The surface in question is a greasy patch with a polar rim. On the target, the helix residues M24, L25 and L28 lie near a loop carrying P114 and W115, while another loop offers the broad ring of Y97 beside G96 and T98. Charged E22, R68 and K113 sit around them. The target is a response regulatory domain-containing protein from Pseudomonas, and the binder is a 63-residue miniprotein with three strands and a helix. Every structure and every ranking described here is computed; none has been measured in a laboratory.

Target sequence: MDVHDAETSQRYPPIALVAEDEVMLRELMIDVLQNEGFEVAAFGTADEALNFLEGKALLVSVVVSNVRMPGHINGIDLAHIVSKRWPFLPIVLMSGYTGLEIQLPKDVPFLRKPWTIDQLATAVKEMRR

Starting binder sequence: PNLSFVVDPEKDEKGNEVERVTLKVKKDGKPYSGTFIVDKDGKVTPKDADPEAIKQFKRIFFN

The two are predicted to dock like this:
């Protein structure tokens, strides 16, 4: 093992898990996060994101989830579940303009839409494990 | 890309903090664009915006 390769000792890129129901925004998030070096697993519901975690949570470095999405659970529910079952897995919540009155979980970072590409990239990189 | 946007903080003519959001979307191969002023309360005022861009702005950023 070469000392100069310490930062590349990981054999595969970290996974960013995305839950965002709006297709165009989800596609943009994939592009942004792939450019930052993540493998991206992206879903349109928190239910699908949770299902992915059931099998692959150890591969996930960070979760980014919209608060409001179709399905049985929302992003706040997802954040609660992650904090209980995978407490070392960071999660960032996103909300649009009409979500200003929603009481967000304590200590969960929040990204208000619209965010810049730099804001999304910085939030994910600063939070990842 | 089917979506791009730029967010610029600015002050309105009364000195209030607002955001200028310039949106470009491509839907069914056709481009649409619009500029939107969003105040601190989340009120959106379209400026020079295609009707389709207004619909897409709400769909993308209100949820």

The starting binder is the first parent. Its strand 1 places L3, F5 and V7 against the target's helix and P114 loop, and its helix and C-terminal tail gather around the target's E22 and Y97. Each variant below changes the current parent, which is replaced only when a variant ranks better.

What happens with E19L+F61I? In the parent, E19 on strand 2 hydrogen-bonds to the target's Y97. F61, late in the helix, packs on the target's Y97 and P114 and shares a backbone hydrogen bond with Y97.

The variant ranks far worse, and the starting design remains the parent. The model no longer settles on a placement, so no new contacts can be read. Losing a charged partner and an aromatic ring beside Y97 may both matter, but the pair can't be separated.

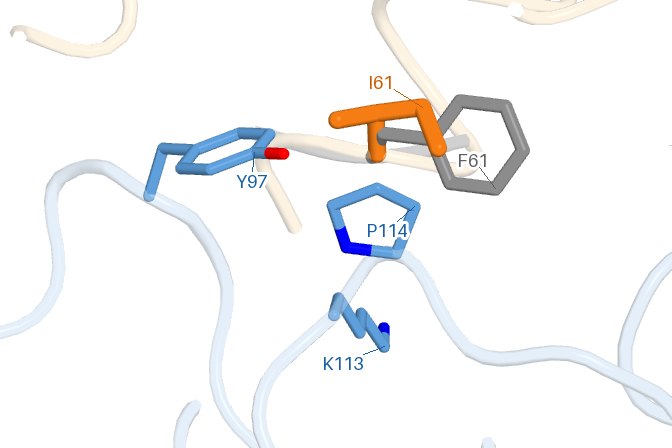
F61I beside the target's Y97, K113 and P114, with the old side chain gray, the new one orange and the target's residues blue. Throughout, dashed lines are the polar contacts of just the one model drawn; only those that persist from model to model count as bonds in the text.

How does F5L fare? F5 is in the middle of strand 1, with its ring against the target's L28, P114 and W115.

Computed binding goes down by a large margin, and the parent stands. The model finds no dependable position for this variant. Leucine is also hydrophobic, so the likely loss is the flat aromatic surface that phenylalanine offers to proline and tryptophan.

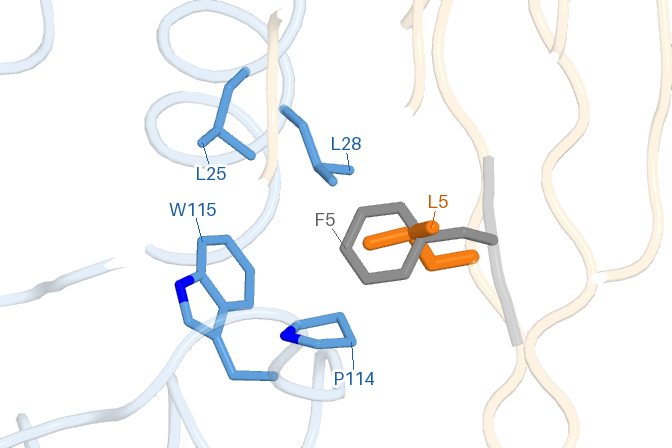
F5L beside the target's L25, L28, P114 and W115.

What about V25P+F62L? V25 on strand 2 packs on the target's M24. F62, in the tail after the helix, packs on the target's Y97 and T98, and its backbone hydrogen-bonds to T98.

This one comes out far behind in the prediction, leaving the parent in place. Again the predicted complex is too uncertain to read. Proline has no backbone NH to give to a strand, which is a plausible source of trouble, though F62L could also contribute.

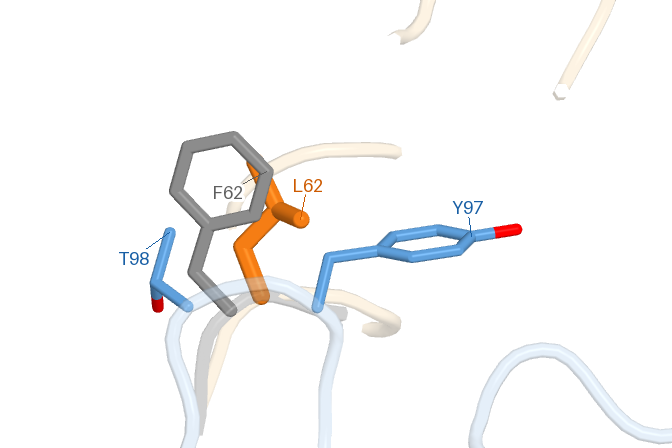
F62L beside the target's Y97 and T98.

Now E19 is replaced alone, as E19Y. What becomes of the strand 2 position that hydrogen-bonds to the target's Y97?

The variant ranks far worse than the parent, which is kept. No trustworthy arrangement emerges. Tyrosine is polar at its tip, but it is bulkier than glutamate and carries no negative charge; either difference could be the problem.

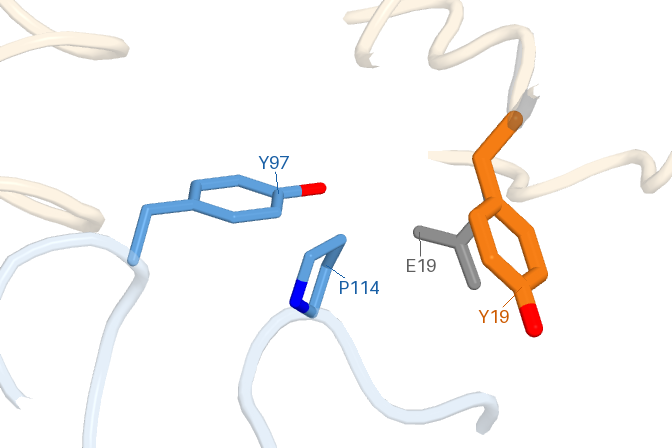
E19Y laid onto the earlier design's pose, beside the target's Y97 and P114.

Does D41M+F61L change the ranking? D41, in a loop, only grazes the target's L100. F61 packs on the target's Y97 and P114 and pairs with Y97 through its backbone.

The variant ranks worse, and the parent is unchanged. M41 has no lasting contact with the target. L61 keeps every listed contact of F61, and the neighboring F62 even gains backbone hydrogen bonds with the target's Y97 and T98. These contacts don't explain the drop, and either replacement could be responsible.

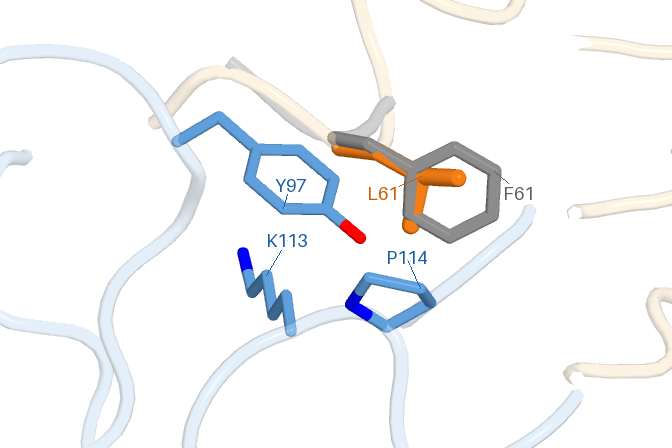
F61L beside the target's Y97, K113 and P114.

And F57K? F57 is on the binder's helix, where its ring packs on the target's Y97.

Computed binding goes down sharply, so F57 stays. The model can't place the variant with any confidence. A likely reason is that lysine swaps an aromatic, uncharged surface for a flexible charged chain facing the ring of Y97.

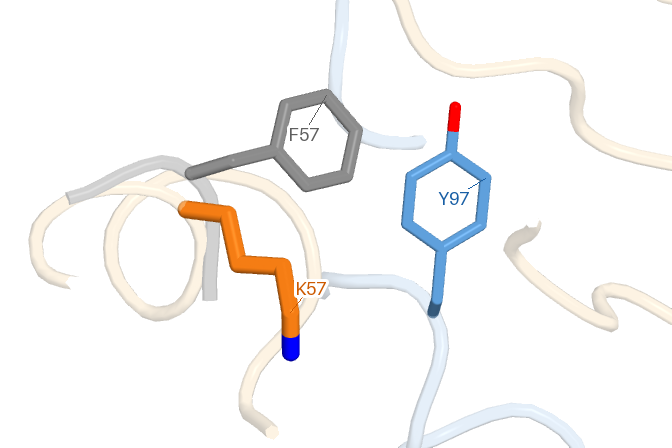
F57K laid onto the earlier design's pose, beside the target's Y97.

How does E19D+K26L compare? E19 makes its hydrogen bond to the target's Y97, while K26, also on strand 2, lightly touches the target's M24.

It comes out behind in the prediction, and the parent holds. D19 has no steady contact with the target, L26 still only skims M24, and V7 picks up packing on the target's T116. Aspartate keeps the negative charge but is one carbon shorter, so it probably falls short of Y97. The effect of K26L isn't isolated.

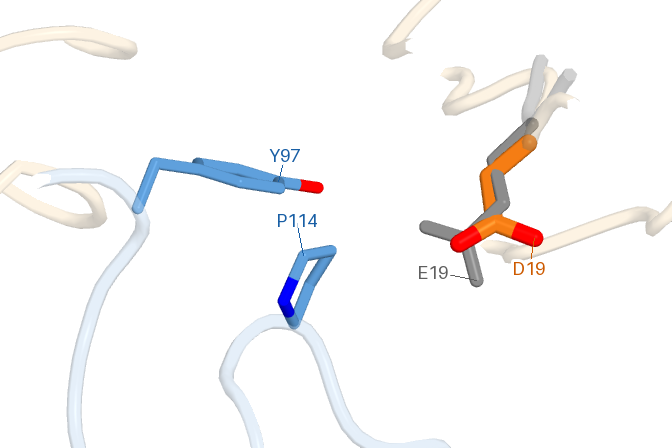
E19D beside the target's Y97 and P114.

What does F5I+F57L do? The first ring lies on the target's L28, P114 and W115; the second lies on its Y97.

The variant ranks far worse, and both phenylalanines remain in the parent. There is no reliable interface to inspect. Two aromatic contacts are replaced by smaller aliphatic ones, which probably weakens the hold on the target, but the shares of the two changes are unknown.

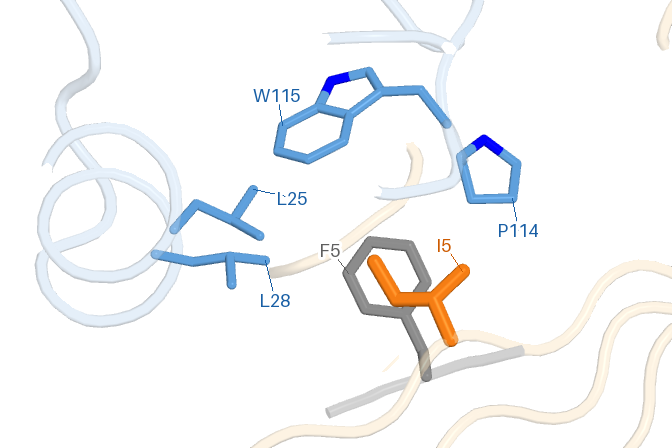
F5I beside the target's L25, L28, P114 and W115.

Where does L3W+N63D lead? L3 on strand 1 packs on the target's M24, L25 and L28. N63, the last residue, packs on the target's R68, and its backbone hydrogen-bonds with G96 and K113.

Computed binding goes down, and the parent is retained. Here the binder adopts a different pose: W3 packs on the target's I15, E39 and V40, with backbone hydrogen bonds to Q34, E39 and V40, while D63 merely brushes K56. Tryptophan's greater size may not suit the original site, although N63D changes at the same time.

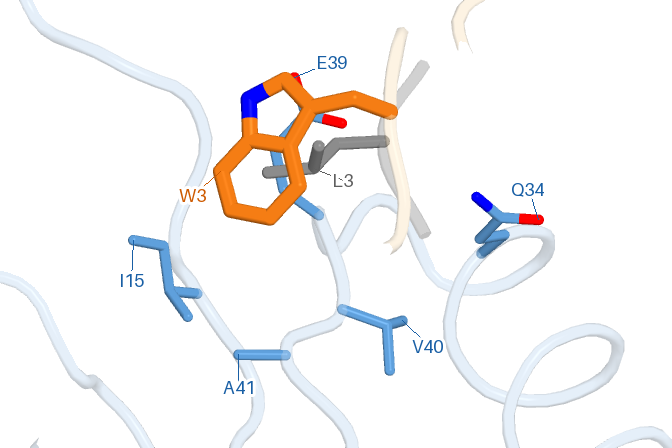
L3W in the new pose, with the old binder laid onto it, beside the target's I15, Q34, E39, V40 and A41.

What if I60 becomes lysine, as I60K? I60 is on the helix, packing on the target's E22 and L25.

The result is a far worse rank, so isoleucine is kept. The predicted placement is not dependable. The positive charge could in principle suit E22, but the loss of a hydrophobic side chain near L25 likely costs more.

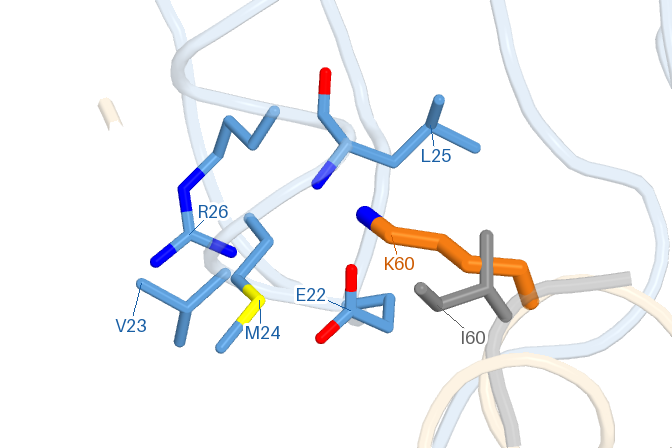
I60K laid onto the earlier design's pose, beside the target's E22, V23, M24, L25 and R26.

Is the loop position 41 sensitive to D41Y by itself? Its aspartate has only a glancing contact with the target's L100.

The ranking is about level with the parent, which therefore stays as it was. Y41 has no steady contact with the target. A position this loosely involved would be expected to have little influence.

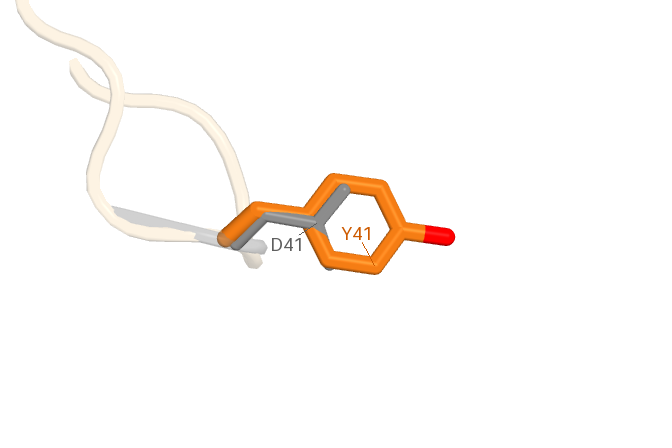
D41Y, with no target residue close enough to be drawn.

What follows from P1R+Q56M? P1, at the start of the chain, has no steady contact with the target. Q56, on the helix, just touches the target's M24.

The variant ranks better and becomes the new parent, carrying both replacements. R1 packs on the target's L28 and forms a salt bridge with D31, while M56 packs on M24, as K27 now does too. Backbone hydrogen bonds from F62 to T98 and from N63 to K113 disappear. Opposite charges at R1 and D31 offer a sensible explanation, but M56 may share the credit.

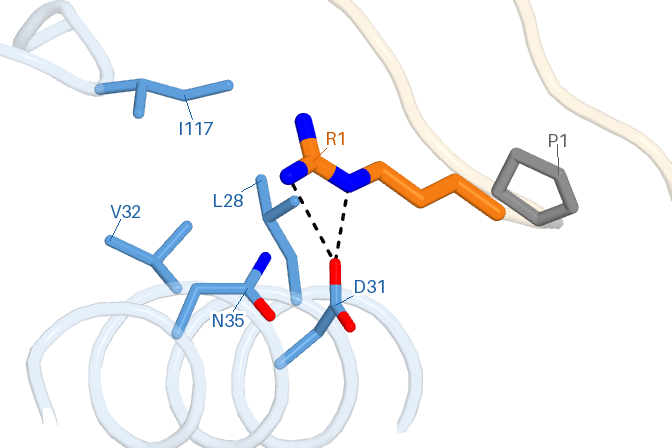
P1R beside the target's L28, D31, V32, N35 and I117.

With those changes in place, how does V38I+D41F do? V38 on strand 3 packs on the target's Y97, and D41 has no lasting contact.

It ranks worse, and the parent is kept. I38 packs on both Y97 and P114, and F41 still finds no steady partner. Elsewhere V7 gains T116 and N63 regains its backbone hydrogen bond to K113, but F61 loses its packing on Y97 and K27 its packing on M24. The larger isoleucine may disturb the neighboring fit, though the pair leaves this open.

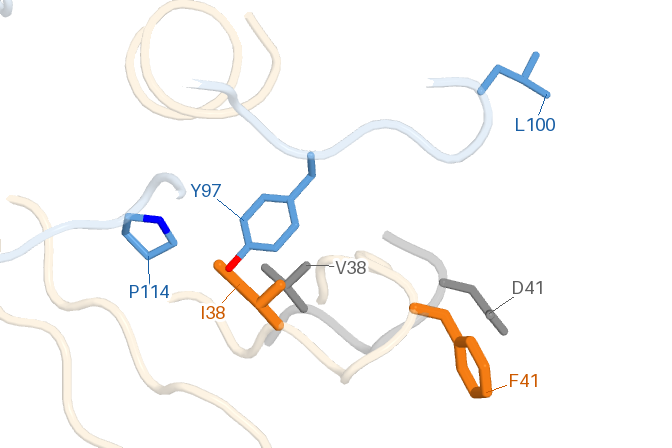
V38I+D41F beside the target's Y97, L100 and P114.

What is the effect of E19A+I60V? E19 hydrogen-bonds to the target's Y97, and I60 packs on its E22 and L25.

The variant comes out far behind in the prediction, so neither replacement is adopted. This time a pose can be read: A19 only grazes P114, and V60 keeps L25 but loses E22, though its backbone hydrogen-bonds to K113. L3 and F5 also lose some packing, on L28 and P114 respectively. Both new side chains are smaller, which may leave the contact surface thinner; their effects can't be divided.

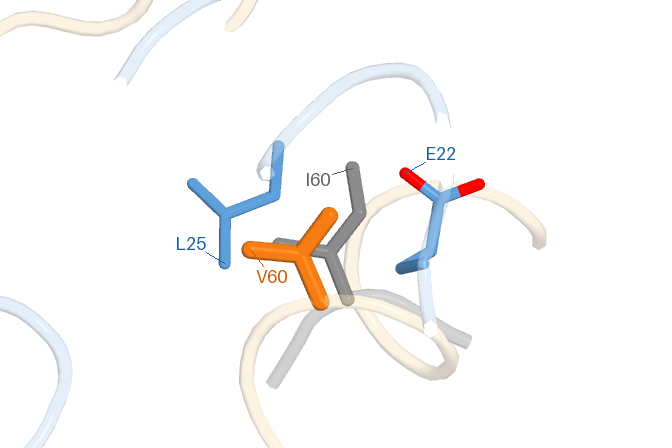
I60V beside the target's E22 and L25.

Can V25Y alter the ranking on its own? V25, on strand 2, packs on the target's M24.

Computed binding goes up, and V25Y joins P1R and Q56M in the new parent. Y25 still packs on M24, and R1 adds packing on D31. K27 lets go of M24, and R59 no longer shows its salt bridge with E22. The gain probably reflects the larger, aromatic surface that tyrosine presents to methionine.

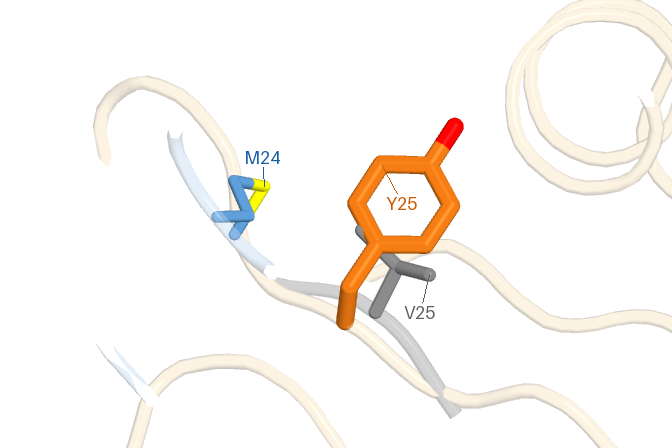
V25Y beside the target's M24.

What if proline returns at position 1 in R1P+F62L? R1 packs on the target's L28 and D31 and forms the salt bridge with D31. F62 packs on Y97 and T98.

This variant ranks worse, leaving R1 and F62 in the parent. P1 still packs on L28 but has no charge to pair with D31. L62 keeps Y97 and gains a backbone hydrogen bond to T98, yet loses its packing there, and L3 loses L28. The missing salt bridge may contribute, but F62L is an equally open possibility.

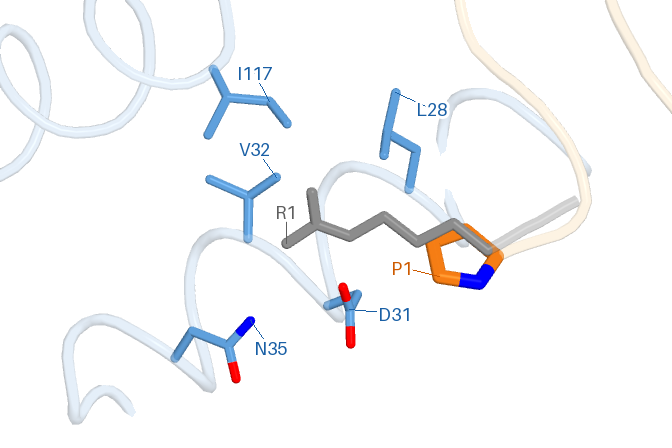
R1P beside the target's L28, D31, V32, N35 and I117.

And R1P+M56Q, which restores the starting residues at both positions? R1 has the same contacts as before, and M56 packs on the target's E22 and M24.

The two designs rank about the same, so the parent is not replaced. P1 keeps L28 without the salt bridge, Q56 hydrogen-bonds to E22, and K27 again packs on M24. The new polar contact may offset part of what is lost. Whatever R1 and M56 add together, it is not evident in this parent.

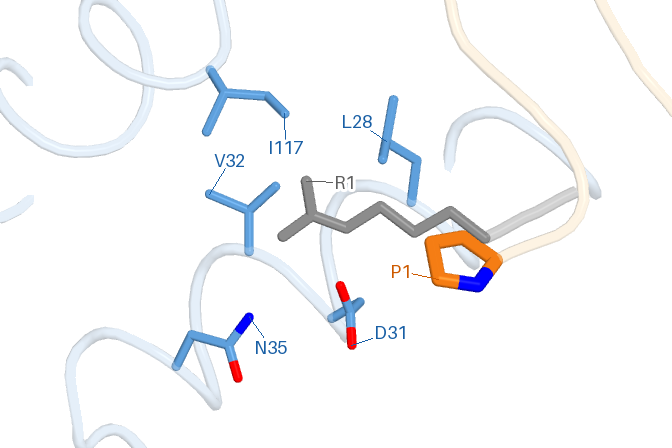
R1P beside the target's L28, D31, V32, N35 and I117.

How does F5Y+I60M fare? F5 packs on the target's L25, L28, P114 and W115. I60 packs on E22 and L25, with its backbone hydrogen-bonded to K113.

The variant ranks better and becomes the parent with both replacements. Y5 holds P114 and W115, and its side chain hydrogen-bonds to the backbone of W115. M60 packs on E22 and M24 and keeps the backbone bond to K113, while M56 lets go of M24. Tyrosine retains the aromatic ring and adds a polar group, a plausible benefit, but I60M may be helping as well.

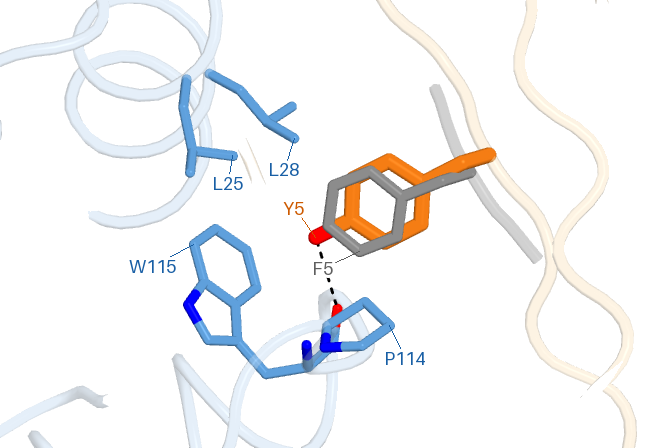
F5Y beside the target's L25, L28, P114 and W115.

What does N2A do? N2, near the start of the chain, touches the target's M24 only lightly.

The variant comes out behind in the prediction, and asparagine stays. A2 makes no steady contact with the target, while M60 gains packing on L25. Such a small change in contacts doesn't account for the lower rank.

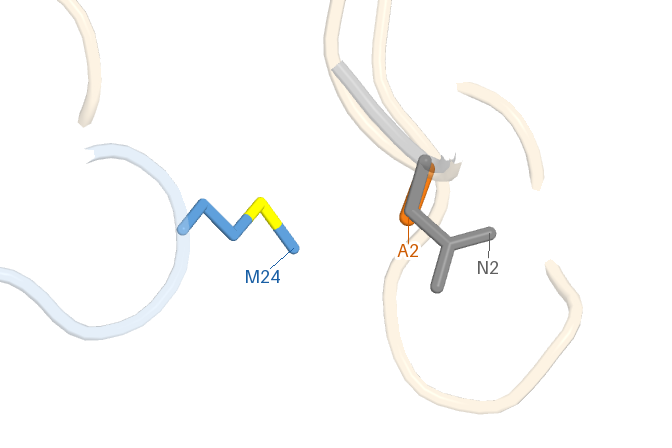
N2A beside the target's M24.

The best design overall is therefore the parent that carries P1R, F5Y, V25Y, Q56M and I60M. It ranks far better than the starting binder in the prediction, and its modelled interface is confident.

Final binder sequence: RNLSYVVDPEKDEKGNEVERVTLKYKKDGKPYSGTFIVDKDGKVTPKDADPEAIKMFKRMFFN

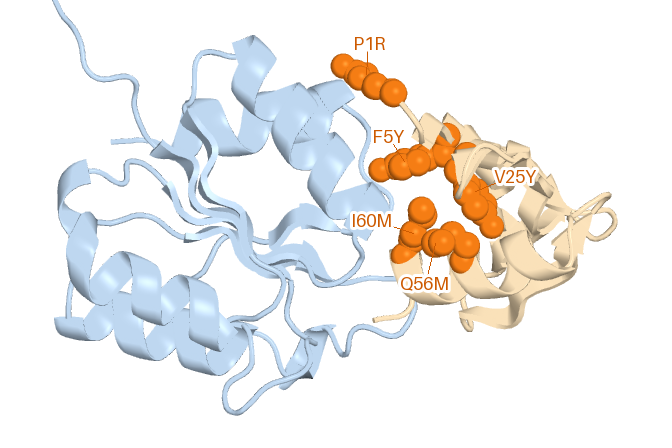
The whole final complex, with the target pale blue, the binder pale orange and the side chains that differ from the start shown as orange spheres.

What, then, do the predictions favor against this target? At position 5 they favor an aromatic side chain against P114 and W115. Leucine alone ranks far worse, isoleucine does so in a pair, and tyrosine appears in a pair that ranks better. Position 57 also appears to need its aromatic ring on Y97, since lysine fails there by itself. Phenylalanine is the safer choice at 61 and 62, although their replacements were tried only in pairs.

Position 19 favors glutamate, long enough and suitably polar to reach Y97; leucine, tyrosine, aspartate and alanine all appear in lower-ranked variants, with only tyrosine tested alone. Near M24, tyrosine at 25 has the clearest support because it improves the ranking alone. Position 60 calls for a sizeable hydrophobic side chain: isoleucine and methionine both occur in successful parents, while lysine is strongly disfavored.

Leucine at 3 and valine at 38 are sensible to keep, with some doubt because their replacements came in pairs. Asparagine at 2 is also favored over alanine, for reasons the contacts don't show. Arginine at 1 can pair with D31, and methionine at 56 can cover M24 or E22, but reversing both together costs little, so neither looks essential. Position 41 tolerates tyrosine and offers little to build on. Above all, the predictions advise against trimming the aromatic rings around Y97, P114 and W115, or putting a lysine into the greasy contacts at 57 and 60.